The target was HERV-H LTR-associating protein 2 from Esox lucius, or possibly one domain of it.

Target sequence: MRCWCFIYVILLMELQVFSQEIVQGFLGENVILPCTYVEKLPDYTVFWRYKDEKTVYDINAGKPYLNKQDPQFINRTSFFPNEWQNGNFSLILTYLKASDSGVYSCALPAVDIIHSVELSVQVRPTSQTKADPKSNSSVSIGGNTVRLFLFLFIISSFLK

Starting minibinder: MELKDIFKGNDPEKWRKDLWLYIQENVKNEKEKEKFLKELEEALDYLKEELKETRKDPDYGFKDVRRVQFLKRVIKTLKKIYKALKSQ

Structure prediction before any mutation:
């Protein structure tokens, strides 16, 4: 008898389209994978994973812990330890390989947060202008992408 | 399938689809609504206990952070559904 359509709306509203940050890297070069947190952490424990499986780099209570680092990343990772007090746990991945492309996740267990970025490793073009302004500027177009997704989300909610 | 079985995995799309299908099949009248509200309470208690136990693991790792984020999202959504159904 009764229509439970409001439950369907609640479930749809939990489905949000968001843009995952894309970081452009170039073969043989270095890249910074961003991970920041605006509040002070109770400790500096960070888990970096590739495709949620391979250990890229772990920080255990302010100390690097590389015992389980996947062979893919050995000797190619570093941090900015002076920036940890500023909530900056970004990872430097050096000498990029094509096999480095994929999703990297930075977990902050003290606050139960995971930041994810997608690394796209390409050959640096010699004459292509689109590679730098658009493909490398996920940060510069991220704000516009978020606004577009919010707009489409609002329209989708009304159409339902 | 029991209601709590829907939340065993971490797939953000699968649990919403499975919950919607469960509601369509099992909540067709006021009597079934009251039964479902009780099932929601039991599922919420179960998931909150799992969340608490996961956070107590001395080897709290990356997969645990993923599970905790999933459970928090599910619990929040189930509370909204419970409140909305209770107010009908």
């Amino acid at each position: 008898m009764r229509c439970w359509c409001f439950i369907y709306v609640i479930l749809l509203m939990e489905l949000q389209v968001f843009s995952q940050e894309i970081v452009q890297g170039f073969l043989g070069e270095n890249v910074i994978l961003p991970c920041t947190y605006v509040e002070k952490l109770p400790d500096y424990t960070v888990f970096w994973r590739y495709k949620d499986e391979k250990t890229v780099y772990d920080i255990n209570a302010g100390k690097p812990y590389l015992n389980k680092q996947d062979p893919q990343f050995i000797n190619r990772t570093s941090f900015f330890p002076n920036e940890w007090q500023n909530g900056n746990f970004s990872l430097i991945l050096t000498y990029l390989k094509a096999s480095d492309s994929g999703v990297y996740s930075c977990a902050l267990p003290a606050v139960d947060i995971i930041h994810s970025v997608e690394l796209s490793v390409q050959v640096r073009p010699t004459s292509q202008t689109k590679a730098d302004p658009k493909s490398n500027s996920s940060v510069s177009i991220g704000g516009n992408t978020v606004r577009l997704f919010l707009f489409l989300f609002i329209i989708s909610s009304f159409l339902k | 399938m029991e209601l709590k079985d829907i939340f065993k995995g971490n797939d953000p799309e699968k649990w919403r689809k499975d919950l919607w299908l469960y509601i369509q099949e099992n909540v067709k009248n006021e009597k079934e609504k009251e039964k479902f509200l009780k099932e929601l309470e039991e599922a919420l208690d179960y998931l909150k206990e799992e969340l608490k136990e996961t956070r107590k693991d001395p080897d709290y790792g990356f997969k645990d952070v993923r599970r905790v984020q999933f459970l928090k999202r599910v619990i929040k959504t189930l509370k909204k559904i419970y409140k909305a159904l209770k107010s009908q």

Every structure and binding outcome here was predicted by computer, with nothing measured in the lab.

The first design, Arg55Val, ranked worse than the starting binder. Arg55, on the binder's third helix, had formed a salt bridge with Asp112 on a target strand, whereas valine made no lasting contact. A short, neutral side chain could not pair with that carboxylate, which probably explained the drop. The starting binder remained the working design.

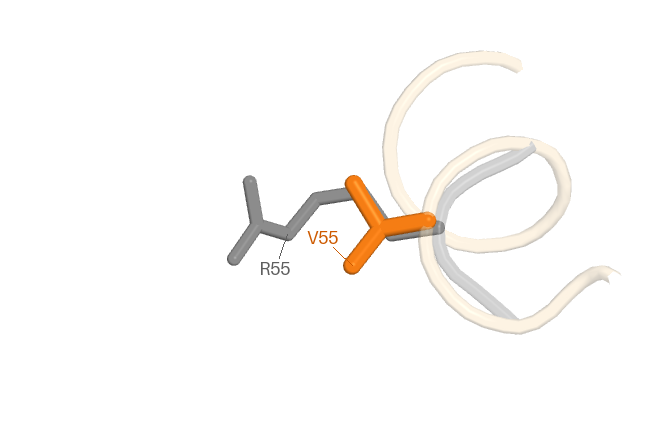
Arg55Val with the old binder laid onto the new pose, the old side chain gray and the new one orange, and no target residues (blue in these close-ups) near enough to draw. Dashes in these pictures mark polar contacts in a single prediction; the text goes by what most predictions agree on, which may be fewer bonds.

Trp20Phe left predicted affinity about level and was not kept. From the binder's second helix, tryptophan had rested against Ile7, Tyr8 and Leu11 in the helix near the target's N-terminus. The smaller ring held on to Tyr8 alone, so the other contacts seemed dispensable.

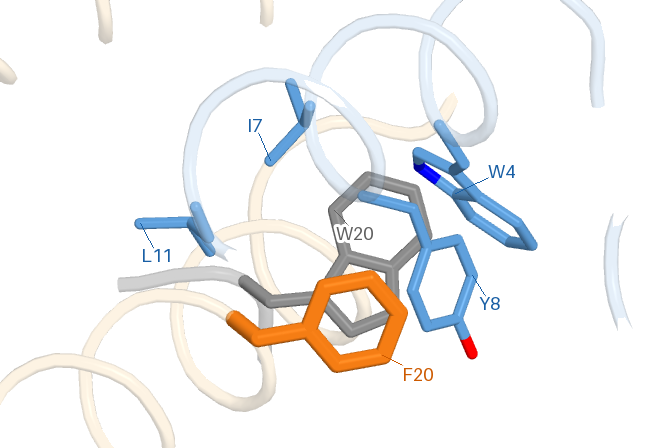
Trp20Phe beside the target's Trp4, Ile7, Tyr8 and Leu11.

With Ile23Ala/Lys72Arg the ranking hardly moved, and neither swap was carried forward. Alanine on the second helix still touched the target's Ile7, and arginine on the fourth preserved the lysine's positive charge and its salt bridge to target Asp112. The binder's Trp20 let go of Ile7 and Leu11 while its Trp15 picked up Leu11.

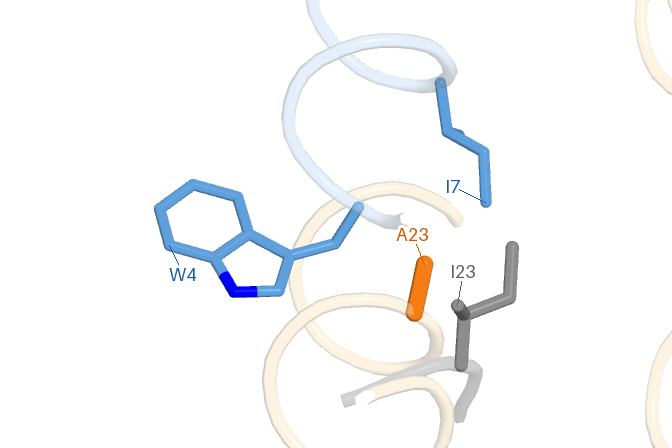
Ile23Ala beside the target's Trp4 and Ile7.

Ala84Leu was about as likely to bind as the working design, by the model, and was set aside. Near the end of the fourth helix, leucine extended alanine's contact with target Phe6 to Ile7 and Ile10. Meanwhile the binder's Val27 lost a backbone hydrogen bond to target Trp4, which may have offset the added hydrophobic contact.

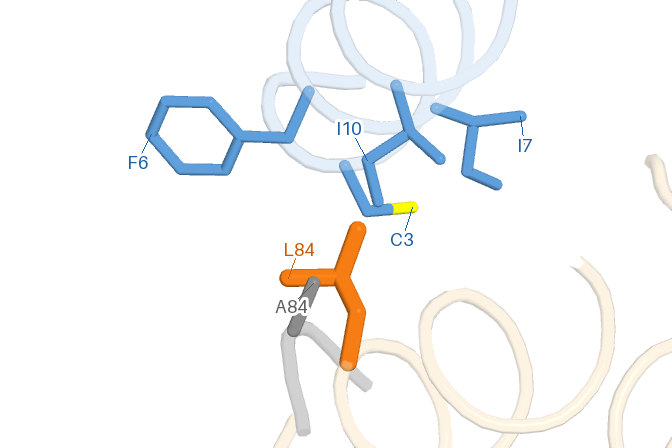
Ala84Leu among the target's Cys3, Phe6, Ile7 and Ile10.

Predicted affinity fell with Phe62Leu/Val68Ala, and the pair was dropped. Phe62, early in the fourth helix, had spread across the target's Phe47, Arg49, Asp52, Ser105, Ala107 and Ile114, a patch made mostly of strands. Leucine no longer reached Phe47, Ser105 or Ala107. Alanine at 68 still met target Asp112, as valine had. Losing the broad ring was a plausible cause, though the swaps were not tested separately.

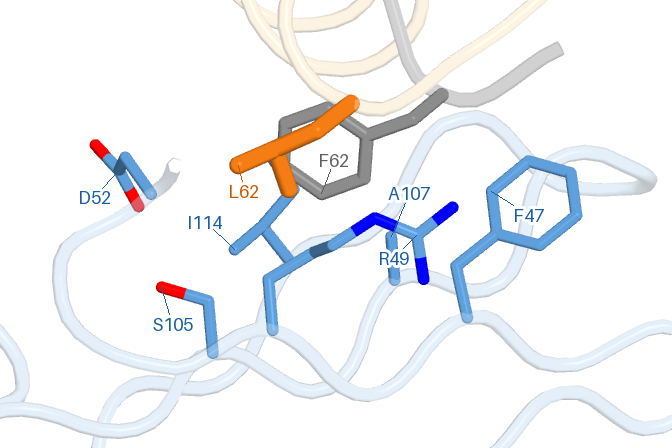
Phe62Leu against the target's Phe47, Arg49, Asp52, Ser105, Ala107 and Ile114.

Gln69Phe ranked better and became the working design. Glutamine on the fourth helix had touched the target's Ile114, and phenylalanine covered Ile113 as well. A nonpolar ring probably suited these greasy strand residues better than a polar amide did. The binder's Arg66 also settled against target Asp52, its salt-bridge partner.

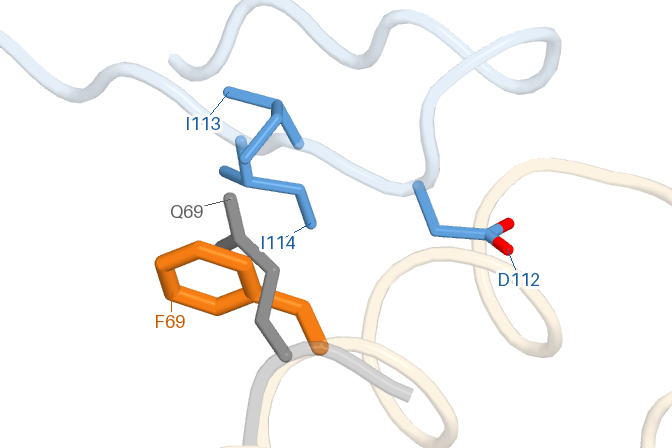
Gln69Phe beside the target's Asp112, Ile113 and Ile114.

On this new background, Trp20Phe made no real difference to the ranking, so tryptophan stayed. Phenylalanine retained the target's Tyr8 and Leu11 but gave up Trp4 and Ile7. The binder's Ile23 took up contact with Trp4, perhaps making good part of the loss.

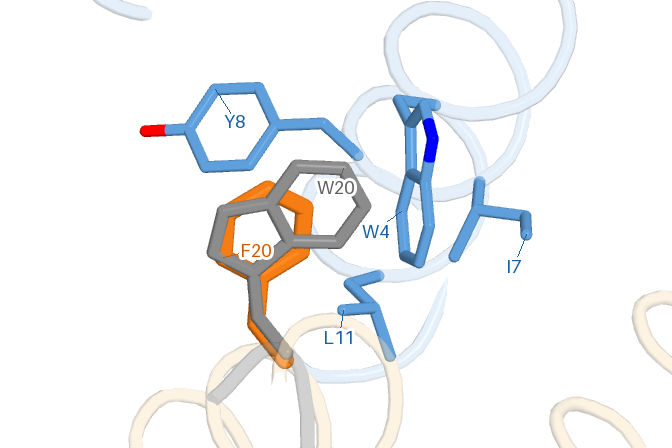
Trp20Phe with the target's Trp4, Ile7, Tyr8 and Leu11.

Arg66Asn made the binder less likely to bind, by the model, and was not adopted. This fourth-helix arginine had lain against the target's Ile114 and formed a salt bridge with Asp52 in a target loop. The shorter, uncharged asparagine kept only Ile114. New contacts from binder Pro12, Ile81 and Leu85 to target Leu15, Leu11 and Trp4, respectively, apparently could not replace the charge pair.

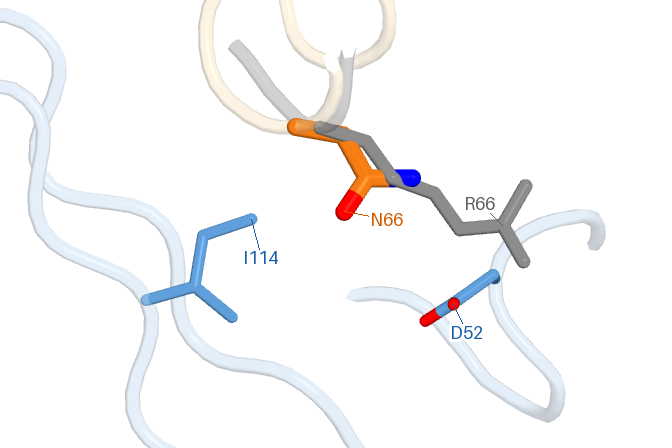
Arg66Asn beside the target's Asp52 and Ile114.

Leu19Phe/Gly61Phe ranked far worse and was discarded. Leu19 on the second helix had only grazed target Leu11, and Gly61, in the loop before the fourth helix, had only grazed target Phe47. The model could not place the variant with confidence, so its contacts offered no explanation. Either ring might have caused crowding, or the loop might have needed glycine's backbone freedom.

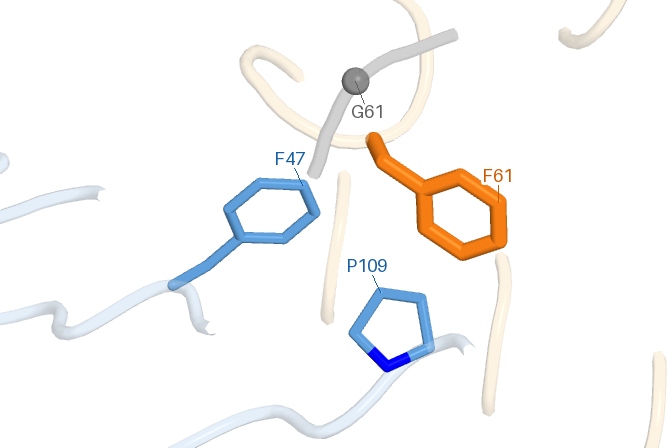
Gly61Phe near the target's Phe47 and Pro109.

Val68His sent predicted affinity sharply down, leaving the working design unchanged. Valine on the fourth helix had sat against the target's Asp112, which binder Arg55, Tyr60 and Lys72 also engaged in the starting design. With histidine, no reliable binding arrangement emerged. The larger, polar ring may not have fitted that busy spot.

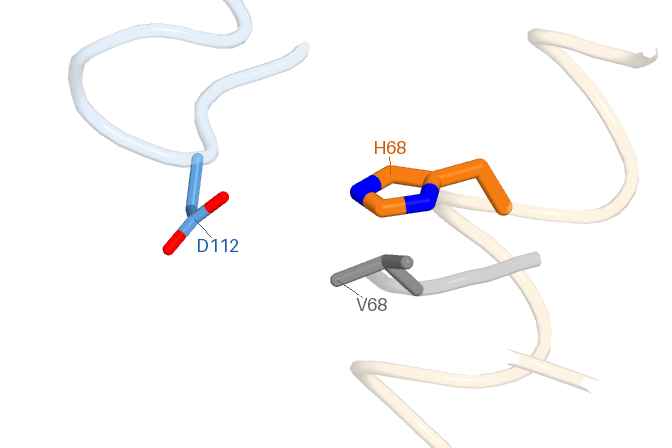
Val68His beside the target's Asp112.

The design with Phe69Met ranked worse, so phenylalanine was retained. Methionine touched the same target residues, Ile113 and Ile114, although binder Arg66 no longer lay as closely against target Asp52. Contact partners alone did little to explain the result. Since both glutamine and methionine trailed phenylalanine, a flat, rigid ring seemed to offer something that a flexible chain did not, even a hydrophobic one.

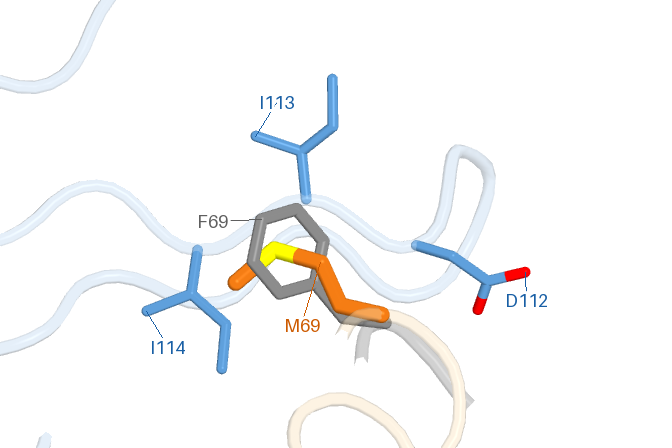
Phe69Met with the target's Asp112, Ile113 and Ile114.

Val27Asn/Gly61Lys was far less likely to bind, by the model, and neither swap was kept. Both positions lay in binder loops, with Val27 just brushing target Trp4 and Gly61 just brushing target Phe47. The variant's placement was too uncertain to interpret. Both designs that replaced Gly61 had dropped steeply, which cast suspicion on that position, but each also carried another swap.

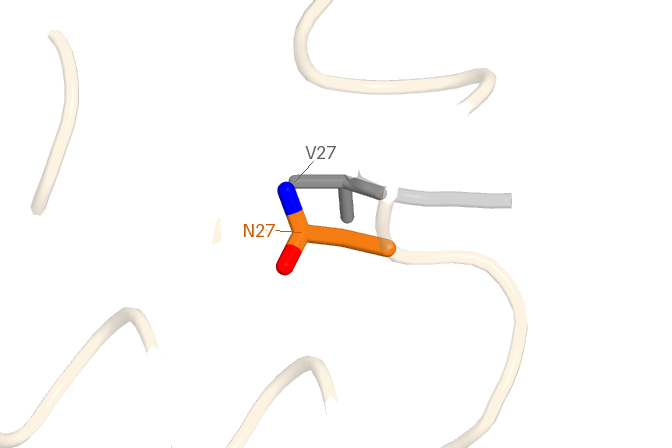
Val27Asn with the variant laid onto the earlier design's pose, and no target residue close enough to draw.

Predicted affinity rose with Arg16Phe, which joined Gln69Phe in the working design. Arginine on the second helix had lain against the target's Leu11 and Leu15 without forming a salt bridge. Phenylalanine instead met Glu14, Leu15 and Phe18, and an aromatic ring probably matched this largely hydrophobic helix better than a charged group. Binder Glu13 also reached Phe18, and binder Ile23 and Val27 closed on target Trp4. The gain came despite lost packing between binder Val65 and target Ile114, and between binder Arg66 and target Asp52.

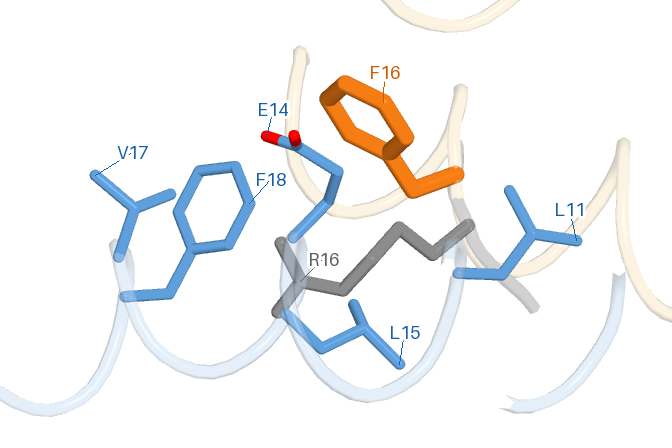
Arg16Phe among the target's Leu11, Glu14, Leu15, Val17 and Phe18.

Trp20Phe, now alongside Phe16, ranked about the same and was not taken up. Both rings contacted the target's Tyr8 and Leu11, and binder Ile23 gained a contact with target Ile7. The extra bulk and ring NH of tryptophan appeared to add little.

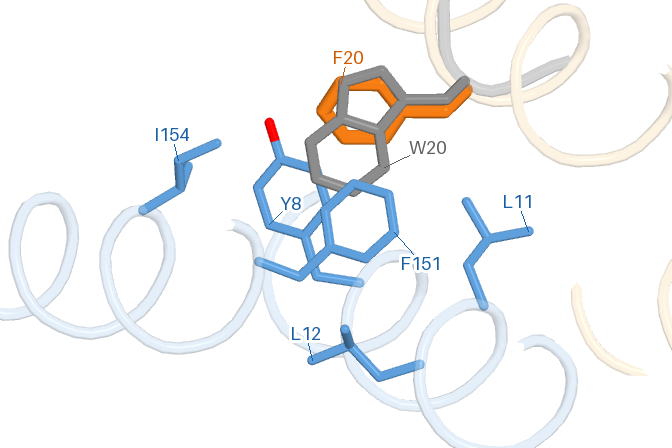
Trp20Phe near the target's Tyr8, Leu11, Leu12, Phe151 and Ile154.

In the updated working design, Val68His ranked far worse and was rejected. The binder shifted on the target, and histidine found no stable partner where valine had touched target Asp112. Binder Arg55 lost its salt bridge to Asp112, while binder Tyr60 and Glu13 came away from target Pro109 and Phe18, respectively. Binder Trp15 and Phe16 gained target Leu11, and binder Lys56 gained target Glu53. The rearrangement suggested that histidine was too bulky for the original fit.

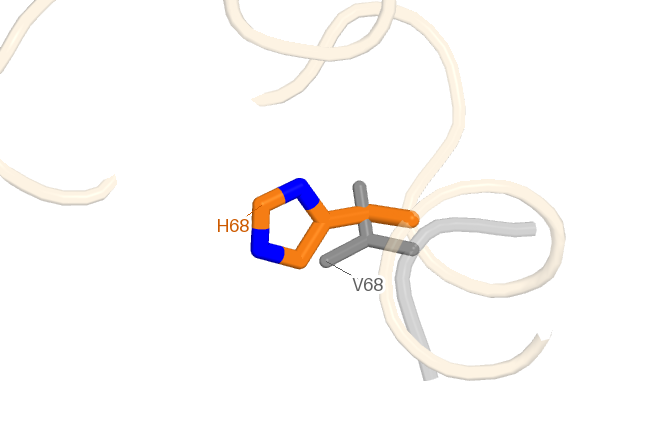
Val68His with the old binder laid onto the new pose, and no target residue near enough to draw.

Val65Tyr brought a large fall in predicted affinity and was also left out. Valine on the fourth helix had nestled against the target's Ala107, Pro109 and Asp112. Tyrosine kept Ala107 and Pro109 but traded Asp112 for Ile114. Binder Arg55 lost its salt bridge to Asp112, and binder Tyr60 lost both its hydrogen bond to that residue and its contact with Pro109. The big ring probably pushed these partners apart, a cost not recovered by new contacts from binder Phe69 to Asp112 and binder Leu85 to target Cys3.

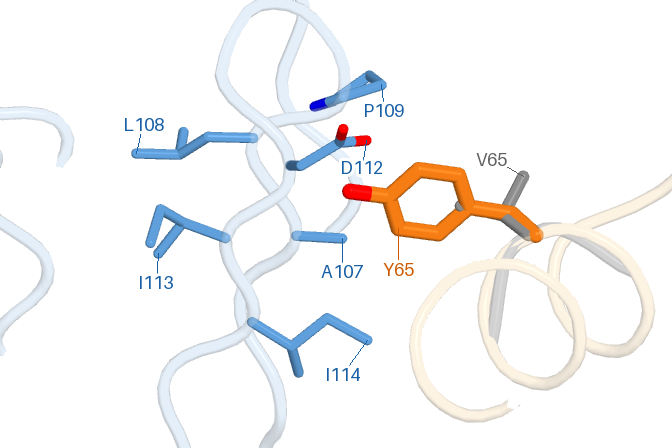
Val65Tyr with the old binder laid onto the new pose, among target residues including Ala107, Pro109, Asp112 and Ile114.

Arg73Ala/Leu85Val was more likely to bind, by the model, and both fourth-helix swaps entered the working design. Alanine kept the arginine's contact with target Val17 but gave up a salt bridge to target Glu14. Valine at 85 touched the target's Trp4, Phe6 and Ile7, where leucine had touched only Ile7. Elsewhere, binder Phe70 reached Val17, binder Gln24 gained a backbone hydrogen bond with target Tyr8, binder Ile23 moved from Trp4 to Ile7, and binder Phe16 left Glu14. Smaller side chains may have let the helices sit together more snugly, but neither swap could be credited alone.

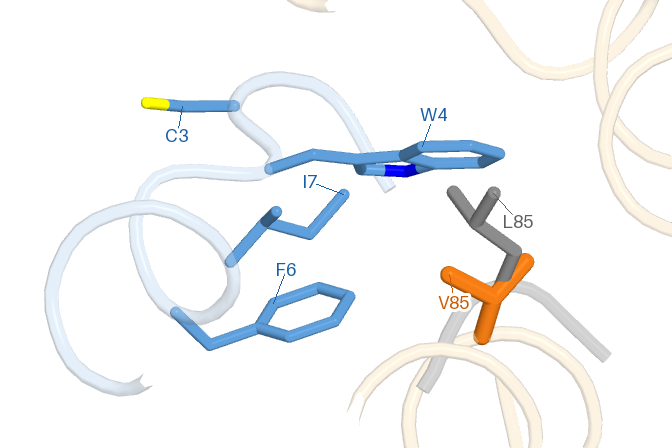
Leu85Val beside the target's Cys3, Trp4, Phe6 and Ile7.

Adding Trp20Phe to that design left predicted affinity essentially unchanged, and tryptophan remained. It had contacted the target's Tyr8, Leu11 and Leu12, plus Ile154 near the target's C-terminus. Phenylalanine lost Leu12 but added Leu150 and Phe153, and binder Gln24 switched its hydrogen bond from target Tyr8 to Ser157. Either ring seemed to serve on this hydrophobic surface.

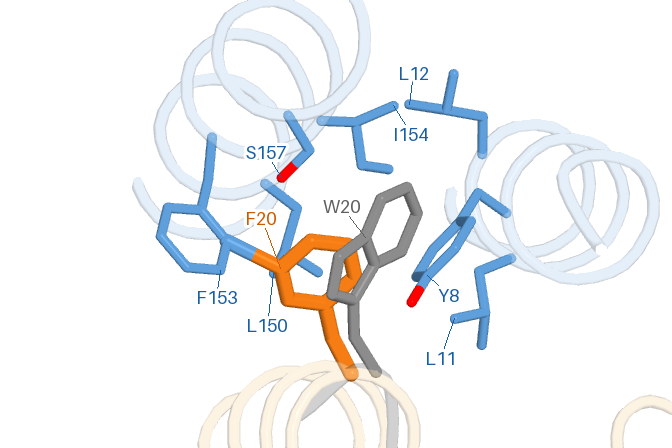
Trp20Phe among the target's Tyr8, Leu11, Leu12, Leu150, Phe153, Ile154 and Ser157.

The best design overall was Arg16Phe/Gln69Phe/Arg73Ala/Leu85Val. It ranked far better than the starting binder, and its interface was predicted with confidence.

Final sequence: MELKDIFKGNDPEKWFKDLWLYIQENVKNEKEKEKFLKELEEALDYLKEELKETRKDPDYGFKDVRRVFFLKAVIKTLKKIYKAVKSQ

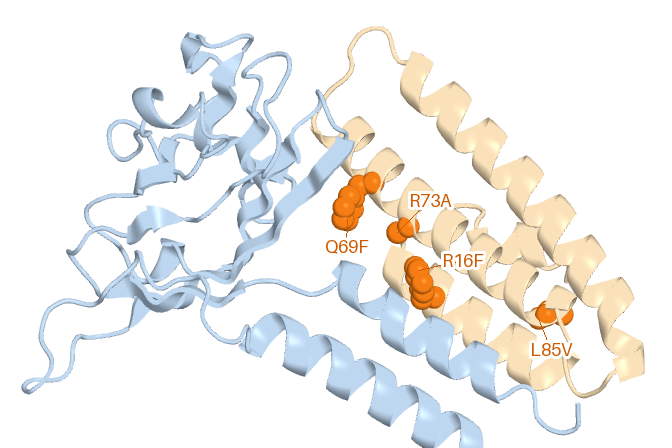
The whole final complex, with the target pale blue, the binder pale orange and the side chains that differ from the start as orange spheres.

On the target's strands and nearby loops, the predictions favored positive charges at binder positions 55 and 66, paired with target Asp112 and Asp52. Binder Lys72 and Tyr60 also engaged Asp112, though their value was not isolated. Phenylalanine was preferred at binder position 69, over target Ile113 and Ile114, and probably at 62, over the patch around target Phe47. Compact valines suited binder positions 65 and 68.

Along the target's N-terminal helix, the predictions favored mainly hydrophobic contact: phenylalanine at binder position 16 against target Leu15 and Phe18, either tryptophan or phenylalanine at 20 against target Tyr8 and Leu11, and alanine at 73 together with valine at 85. Extra bulk at 84 brought no predicted gain. The changes they argued against were replacing Arg55 or Arg66 with short neutral residues, putting a flexible chain at 69, crowding target Asp112 with rings at 65 or 68 and, less certainly, replacing the binder's Gly61.